# Fitting a minibinder to glutaredoxin-related protein 5

The surface covered by this 88-residue minibinder had an exposed phenylalanine at its centre. Around it lay a cluster of positive charges, a loop carrying tryptophan and proline, and a helix lined with acidic and polar side chains. The target was an arthropod mitochondrial glutaredoxin-related protein 5.

Target sequence: MALKSGLSMAYKSLMRPSVVSQTRLYCRPLSAVATDEMKSKIDKLVANKKVVIFMKGDPQQPRCGFSNAVVQVLRMHGVDYDAHDVLSSEELRKGIKEYTSWPTIPQVFMNGEFVGGCDILLEKHQNGELIDELQKIGIKSALLESELSKDSTDK

Starting binder sequence: GEEEDRRAVRRAFERYKARMRREARELLRELRDGRKRRAVREILAFYLNLFASRERQYASGELEDPEFAIRSAERFYELFLMELEAIR

In silico complex, binder last:
Amino acid sequence: MALKSGLSMAYKSLMRPSVVSQTRLYCRPLSAVATDEMKSKIDKLVANKKVVIFMKGDPQQPRCGFSNAVVQVLRMHGVDYDAHDVLSSEELRKGIKEYTSWPTIPQVFMNGEFVGGCDILLEKHQNGELIDELQKIGIKSALLESELSKDSTDK
Amino acid sequence: GEEEDRRAVRRAFERYKARMRREARELLRELRDGRKRRAVREILAFYLNLFASRERQYASGELEDPEFAIRSAERFYELFLMELEAIR
Repeated sequence: MALKSGLSMAYKSLMRPSVVSQTRLYCRPLSAVATDEMKSKIDKLVANKKVVIFMKGDPQQPRCGFSNAVVQVLRMHGVDYDAHDVLSSEELRKGIKEYTSWPTIPQVFMNGEFVGGCDILLEKHQNGELIDELQKIGIKSALLESELSKDSTDK
Repeated sequence: GEEEDRRAVRRAFERYKARMRREARELLRELRDGRKRRAVREILAFYLNLFASRERQYASGELEDPEFAIRSAERFYELFLMELEAIR
């Protein structure tokens, strides 16, 4: 099955800055002082590791099915990542949604850039794109060997 | 309005859930391998749980955008179909 570019393109247009979104930079018009502090904090958090997620709960105890799904995907790929529990801070929970202009948790960052939530990460996982994106940031997916053998037969 | 939006979201989710159950049943009638049959049931349960979680988010007001909710359901359904096809 050729899952590669087709589905990735549909979700990439969601991740691709639209003509408006990219040129706009998603400014936040709230209180500059409070927004700037939270933005600066999030900037530091997402830069601290190659893969960073914001989730409900923690990787040992995800508190929602979406967060659990992301944790499962990252485990399958053998990814080392930072996880931040938004249930521990309502300011962080609101702040990360404003930061990305994405309305739901979890939220996944790679090399400091927002790549999507649960549904987008699942798509990248299933179409093999996640392996490629991890490799671009210097992370070898534990599934890479399995992906290479798929070119002969897949299930 | 808001009432129509709630009905549209509910209708879309029920439609996709019914489709997922039907697709899983049809594939289970074809499969004989016990491991593959278990995988189909686990995949169905996984996606039904994602649907239920999104429904709760919308019903509680945590997710306010009905179009996002419906588009998310469509995306999860498409991913569900891809997982089933990989089992075949």

All structures and binding effects described here were computed, not measured. Each mutant carried swaps in the binder and was compared with the template, meaning the best design up to that point.

## Helix 3 and the target's acidic helix

Predicted binding deteriorated after R75S/A86R. In the template, R75 on the binder's helix 3 lay against the target's D119 and formed a salt bridge with it, while binder A86 had no lasting contact. The mutant could not be placed reliably on the target. Losing the charge pair was a plausible cause, although the new arginine may also have contributed.

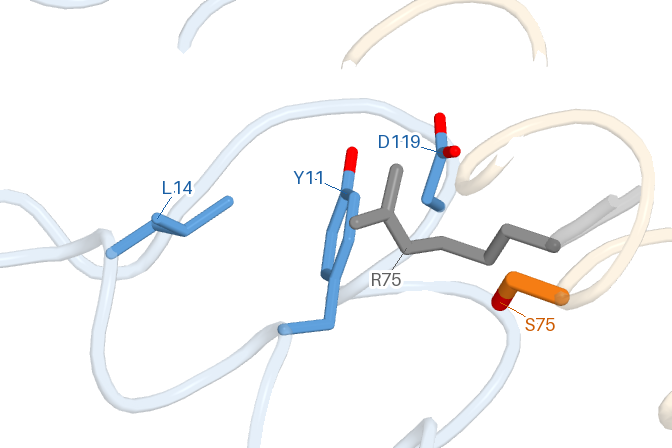
R75S near target Y11, L14 and D119, with the old side chain in gray, the new one in orange and target residues in blue. Throughout, dashed lines are the polar contacts of just the one model drawn; a bond that most other predictions lack is treated as absent in the text.

In terms of modelled binding, E83D/A86D was a step backward from the template. The binder's E83 had rested against target Q126 and hydrogen-bonded to it, but the mutant had no dependable binding position. Aspartate keeps the charge with a shorter reach, so it may have fallen short of Q126. Its effect could not be separated from that of A86D.

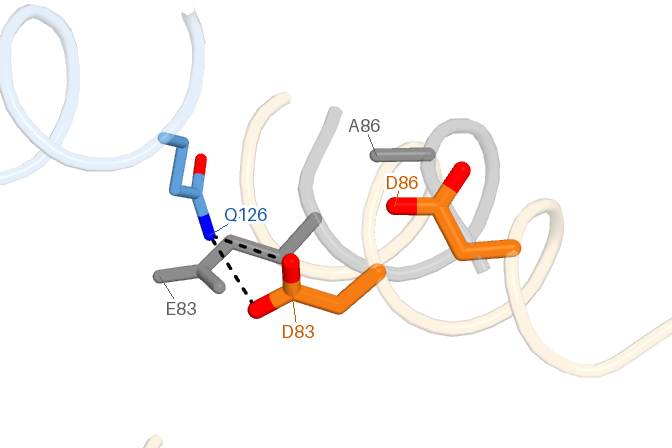
E83D/A86D, shown with target Q126.

## The central phenylalanine and its charged flanks

Next came S53L/E62W, for which computed binding worsened. S53 on the binder's helix 2 had touched the target's central F66, and E62 in the binder's loop had formed salt bridges with target K56, R93 and K97. No convincing complex emerged. Tryptophan cannot balance that positive cluster, which could explain the loss, though the leucine was not tested alone.

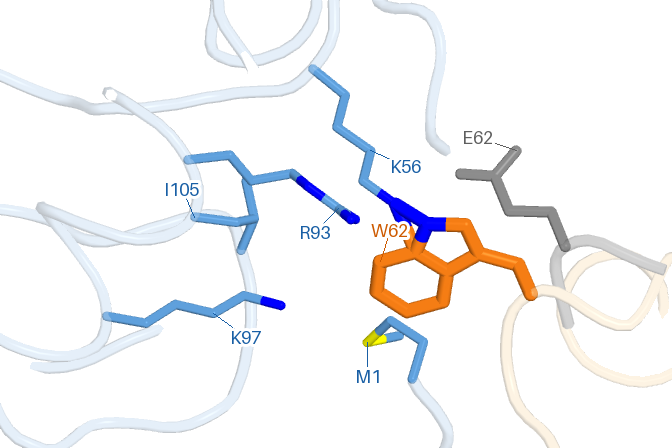
E62W among target M1, K56, R93, K97 and I105.

The model suggested that L50Q/R75P left affinity lower than before. Binder L50 had provided a nonpolar contact for target F66, and binder R75 a charged partner for target D119. The mutant's placement was uncertain, but either swap could have hurt: glutamine brings a polar group to an oily contact, and proline both removes the charge and tends to disrupt a helix.

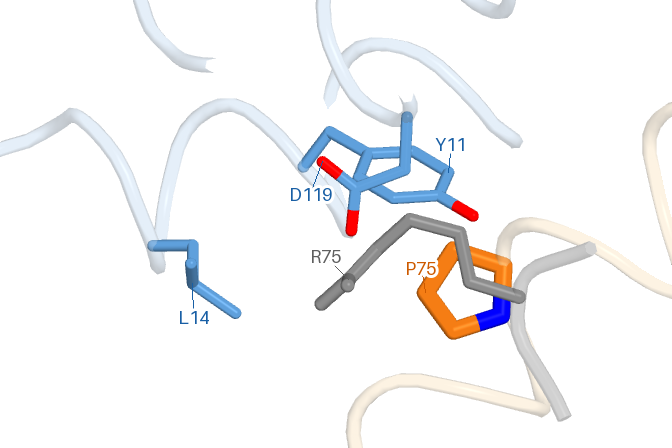
R75P laid onto the template's pose, near target Y11, L14 and D119.

The verdict on N49S/L79K was reduced predicted binding. Binder N49 had no regular partner, whereas L79 had leaned on the target's E123 and Q126. Lysine might seem suited to an acidic neighbourhood, yet no trustworthy arrangement resulted. Perhaps leucine's nonpolar shape mattered more than an added charge, or perhaps serine weakened helix 2. The starting design remained the template.

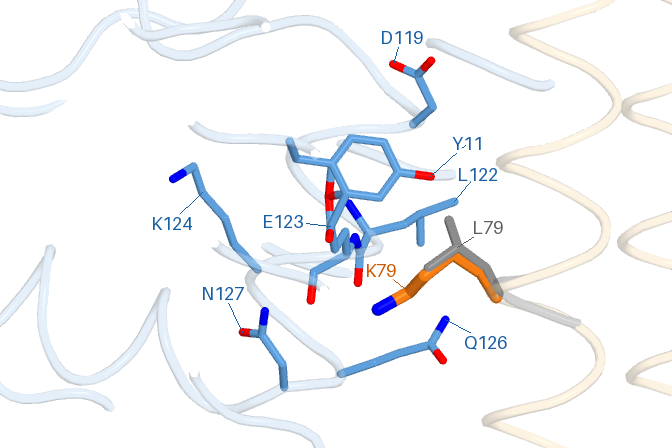
L79K laid onto the template's pose, with nearby target residues including D119, L122, E123 and Q126.

Following S53E/F76L, the binder was predicted to bind much more strongly. Where the binder's S53 had met only target F66, E53 also reached C64 and hydrogen-bonded to the backbone of G65. On helix 3, the smaller L76 kept the contact with target F66, though the old phenylalanine's contact with D119 was not seen in this structure. Binder Q57 also eased away from F66.

A carboxylate is a good acceptor for an exposed backbone NH, so the new hydrogen bond may have helped, but the gain belonged to the pair. Both swaps entered the template.

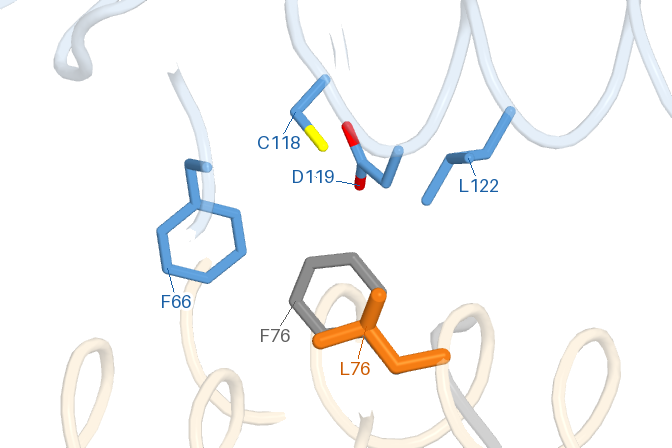
F76L beside target F66, C118, D119 and L122.

## The tryptophan–proline loop and the basic cluster

Computed binding deteriorated sharply after F68I/S72Y. The binder's F68 had nestled against target W102, P103 and T104, whereas I68 only grazed target L7. Binder position 72 went from skimming target D119 to lying against Y11 and hydrogen-bonding to it.

The binder shifted, bringing its F46 onto target L122 and its Q57 back onto F66. Meanwhile, binder E62 lost its salt bridge to target K97, and binder L63 and R75 lost their close fit with target P103 and D119, respectively. The new contacts apparently could not make up for leaving the loop.

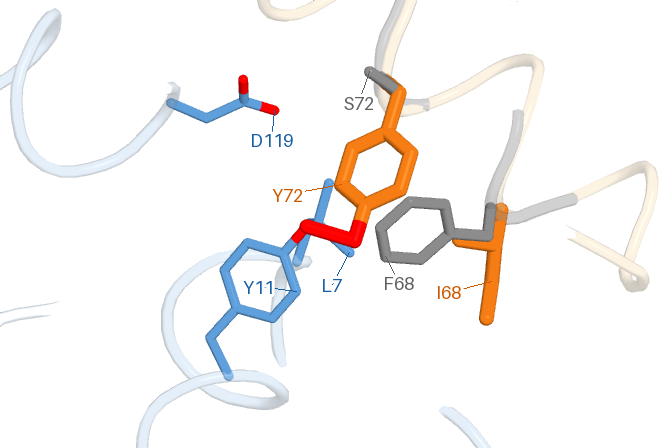
F68I/S72Y near target L7, Y11 and D119, with the old binder laid onto the new pose.

For predicted binding, R35K/Q57E was an improvement over the template. Binder Q57 had only brushed target K56, F66 and T104, but E57 formed a salt bridge with K56. Binder position 35 had no persistent contact before or after. Adding negative charge beside the basic cluster, with little change in size, was the likelier explanation, although it was not isolated. Both swaps were carried forward.

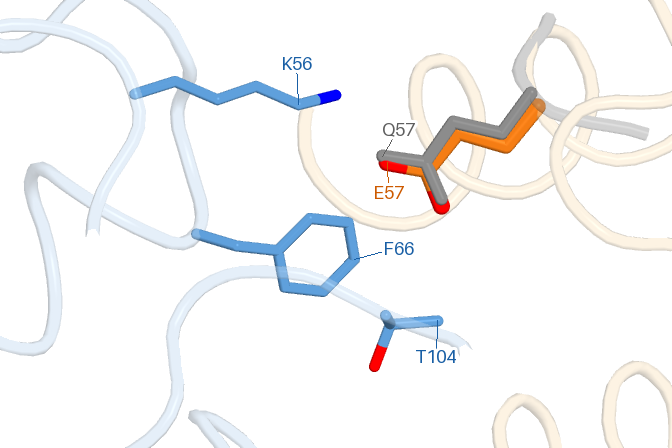
Q57E with target K56, F66 and T104.

## Around the target's cysteine

With E53W/F68M, modelled binding worsened. The binder's W53 spread across target R63, C64, G65 and F66 but gave up the backbone hydrogen bond, and binder E57 gained a contact with F66. At the target's loop, binder M68 held only P103, letting go of W102 and T104, while binder L63 lost P103. Broader coverage near the cysteine seemingly did not offset the missing hydrogen bond and thinner loop contact.

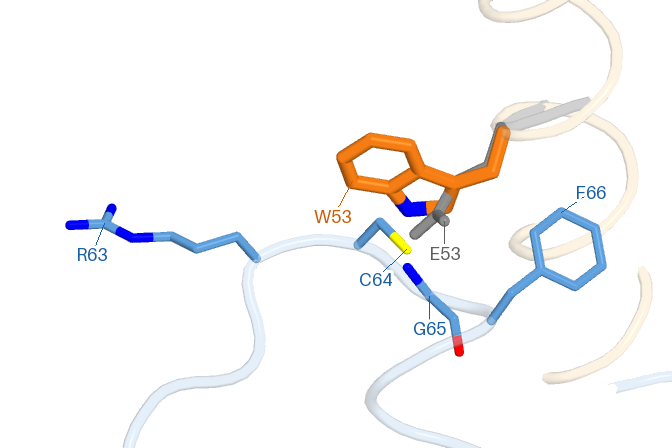
E53W against target R63, C64, G65 and F66, with the old binder laid onto the new pose.

The model suggested that E53V/L76F left affinity about where it was. Binder V53 kept only target F66, losing C64 and the hydrogen bond to G65. Binder L76 had touched target F66 and D119 in this template, and the restored phenylalanine added C118 and L122, while binder R75 stopped resting against D119.

The extra packing may have compensated for the lost polar contact. Evidently neither E53 nor L76 was indispensable to the binder, but the template kept both.

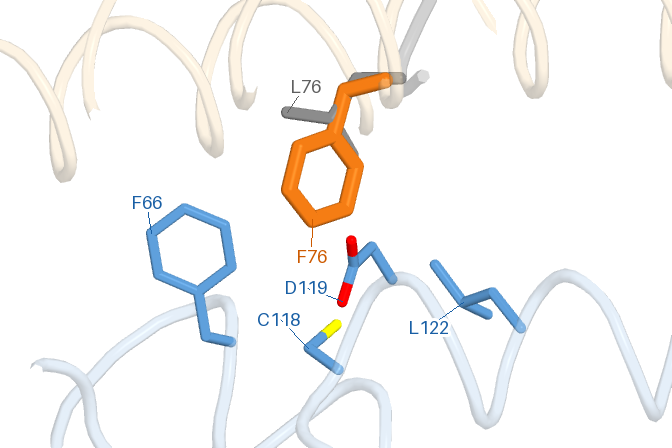
L76F beside target F66, C118, D119 and L122.

The computed verdict on E53Y/R75Q was reduced binding. Binder Y53 covered target C64, G65 and F66 without the backbone hydrogen bond. Binder Q75 still lay against target D119, but it made only a hydrogen bond to E123, with which the template's arginine had formed a salt bridge. Each swap removed a charged group from a polar interaction, and either could have caused the decline.

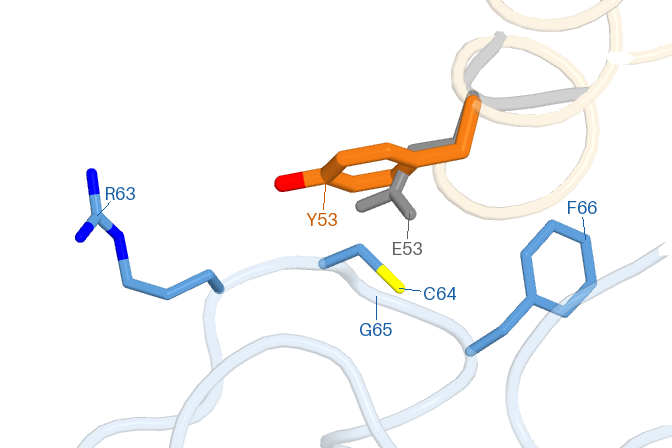
E53Y near target R63, C64, G65 and F66, with the old binder laid onto the new pose.

## The binder's loop and helix 3

Following L63Y/L79G, the binder was expected to bind more weakly. Its Y63 kept the leucine's contact with target P103 and added T104, which binder R54 also reached as the binder moved. However, binder L79 had fitted against target D119, L122 and E123, and G79 merely skimmed Q126. Glycine has no side chain to pack and makes helices more flexible, which may have outweighed anything the tyrosine added.

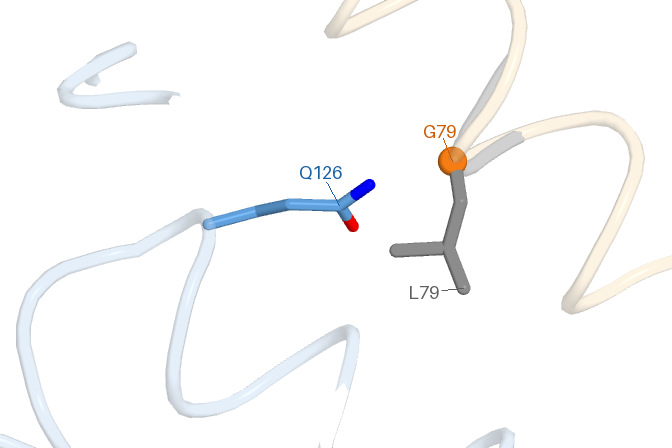
L79G near target Q126, with the old binder laid onto the new pose.

E62W/F68L was a step backward in predicted binding. Binder W62 lay against target K56, L87 and R93 and made a backbone hydrogen bond to K97, but the glutamate's salt bridges were gone. Binder L68 retained only P103 of the target's loop.

As the binder shifted, its E57 gained target F66, its E53 lost the hydrogen bond to G65, and its L63 and L79 came away from P103 and L122, respectively. This fitted a preference for an acid at binder position 62 and a ring at 68, though neither was changed alone.

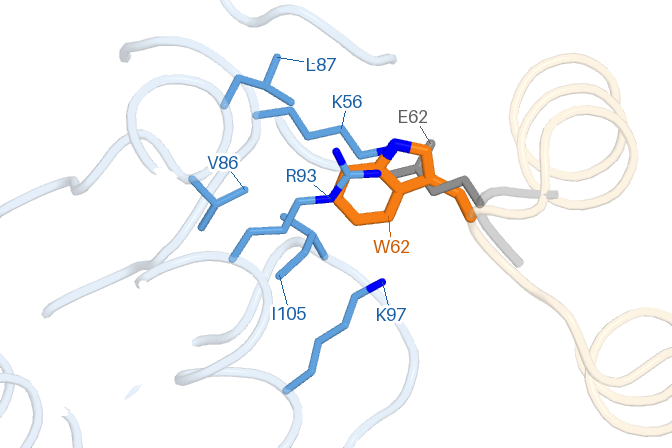
E62W among target residues including K56, L87, R93 and K97, with the old binder laid onto the new pose.

## Along helix 2

For I43A/F51A, modelled binding improved. Neither binder position made sustained contact with the target before or after, and the one addition was binder R54 settling against target T104. The contacts did not readily explain the gain. Alanine favours helices, and trimming these side chains might have adjusted how helix 2 sat. Both swaps joined the template.

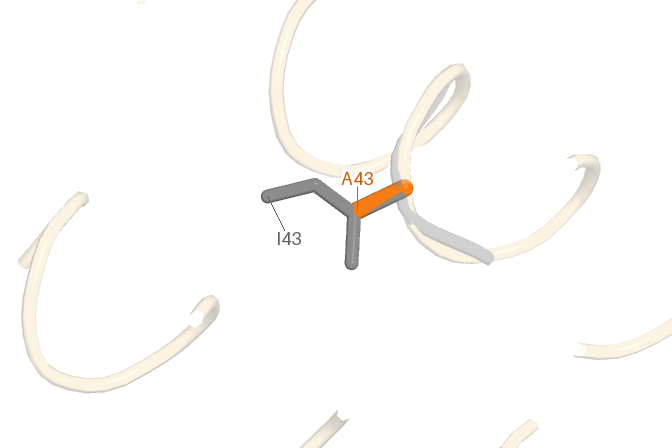
I43A, with the old binder laid onto the new pose and no target residue close enough to draw.

The model suggested that L50K/R54G left affinity far lower than before. Binder L50 had covered target G65 and F66, and binder R54 had lain along F66 and T104. The mutant found no reliable position on the target. Placing a charge at a nonpolar contact while removing a neighbouring side chain probably undid the packing around F66, and glycine may also have loosened the helix.

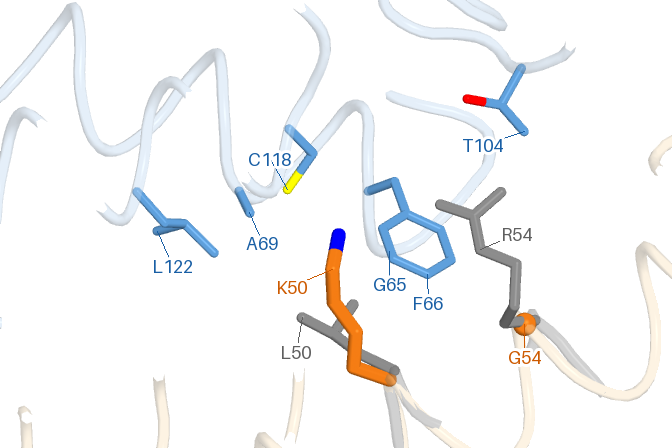
L50K/R54G laid onto the template's pose, near target residues including G65, F66 and T104.

## What this surface asks of a binder

The best design overall carried R35K/I43A/F51A/S53E/Q57E/F76L. It ranked far above the start in predicted binding, and its interface was modelled with confidence.

Final binder sequence: GEEEDRRAVRRAFERYKARMRREARELLRELRDGKKRRAVREALAFYLNLAAEREREYASGELEDPEFAIRSAERLYELFLMELEAIR

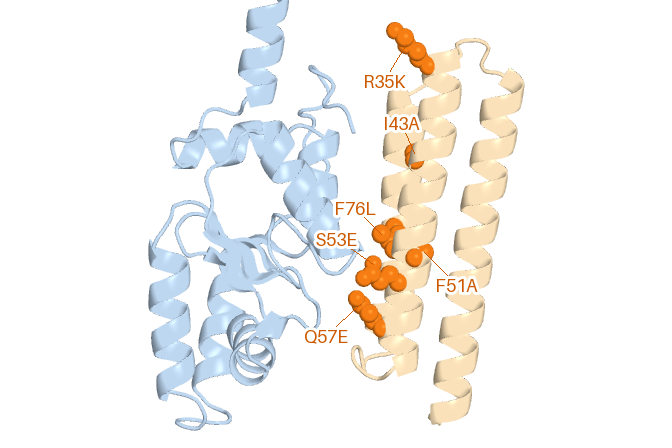
The whole final complex, with the target in pale blue, the binder in pale orange and side chains that differ from the start as orange spheres.

The predictions favoured surrounding target F66 with a nonpolar leucine at binder position 50 and a long arginine at 54. Glutamate at 53 reached the target's G65 backbone and worked well with leucine at 76, although valine with phenylalanine did about as well. Acids at binder positions 57 and 62 suited target K56 and R93, while the binder's aromatic F68, supported by L63, covered the tryptophan–proline loop.

Along the acidic helix, the favoured design paired a positive R75 with target D119 and E123 and set a nonpolar L79 against those residues and L122. Binder F46 also reached L122, and binder Y47 and M82 met target Q126, but those positions were never varied.

Because swaps came in pairs, the cautions about single positions remain inferences. The predictions favoured avoiding polar or charged residues at binder position 50, large aromatics at 53, tryptophan at 62, a shorter acid at 83, glycine at 54 or 79, and lysine at 79. Every mutant that gave up the ring at 68 or the positive charge at 75 was predicted to bind more weakly.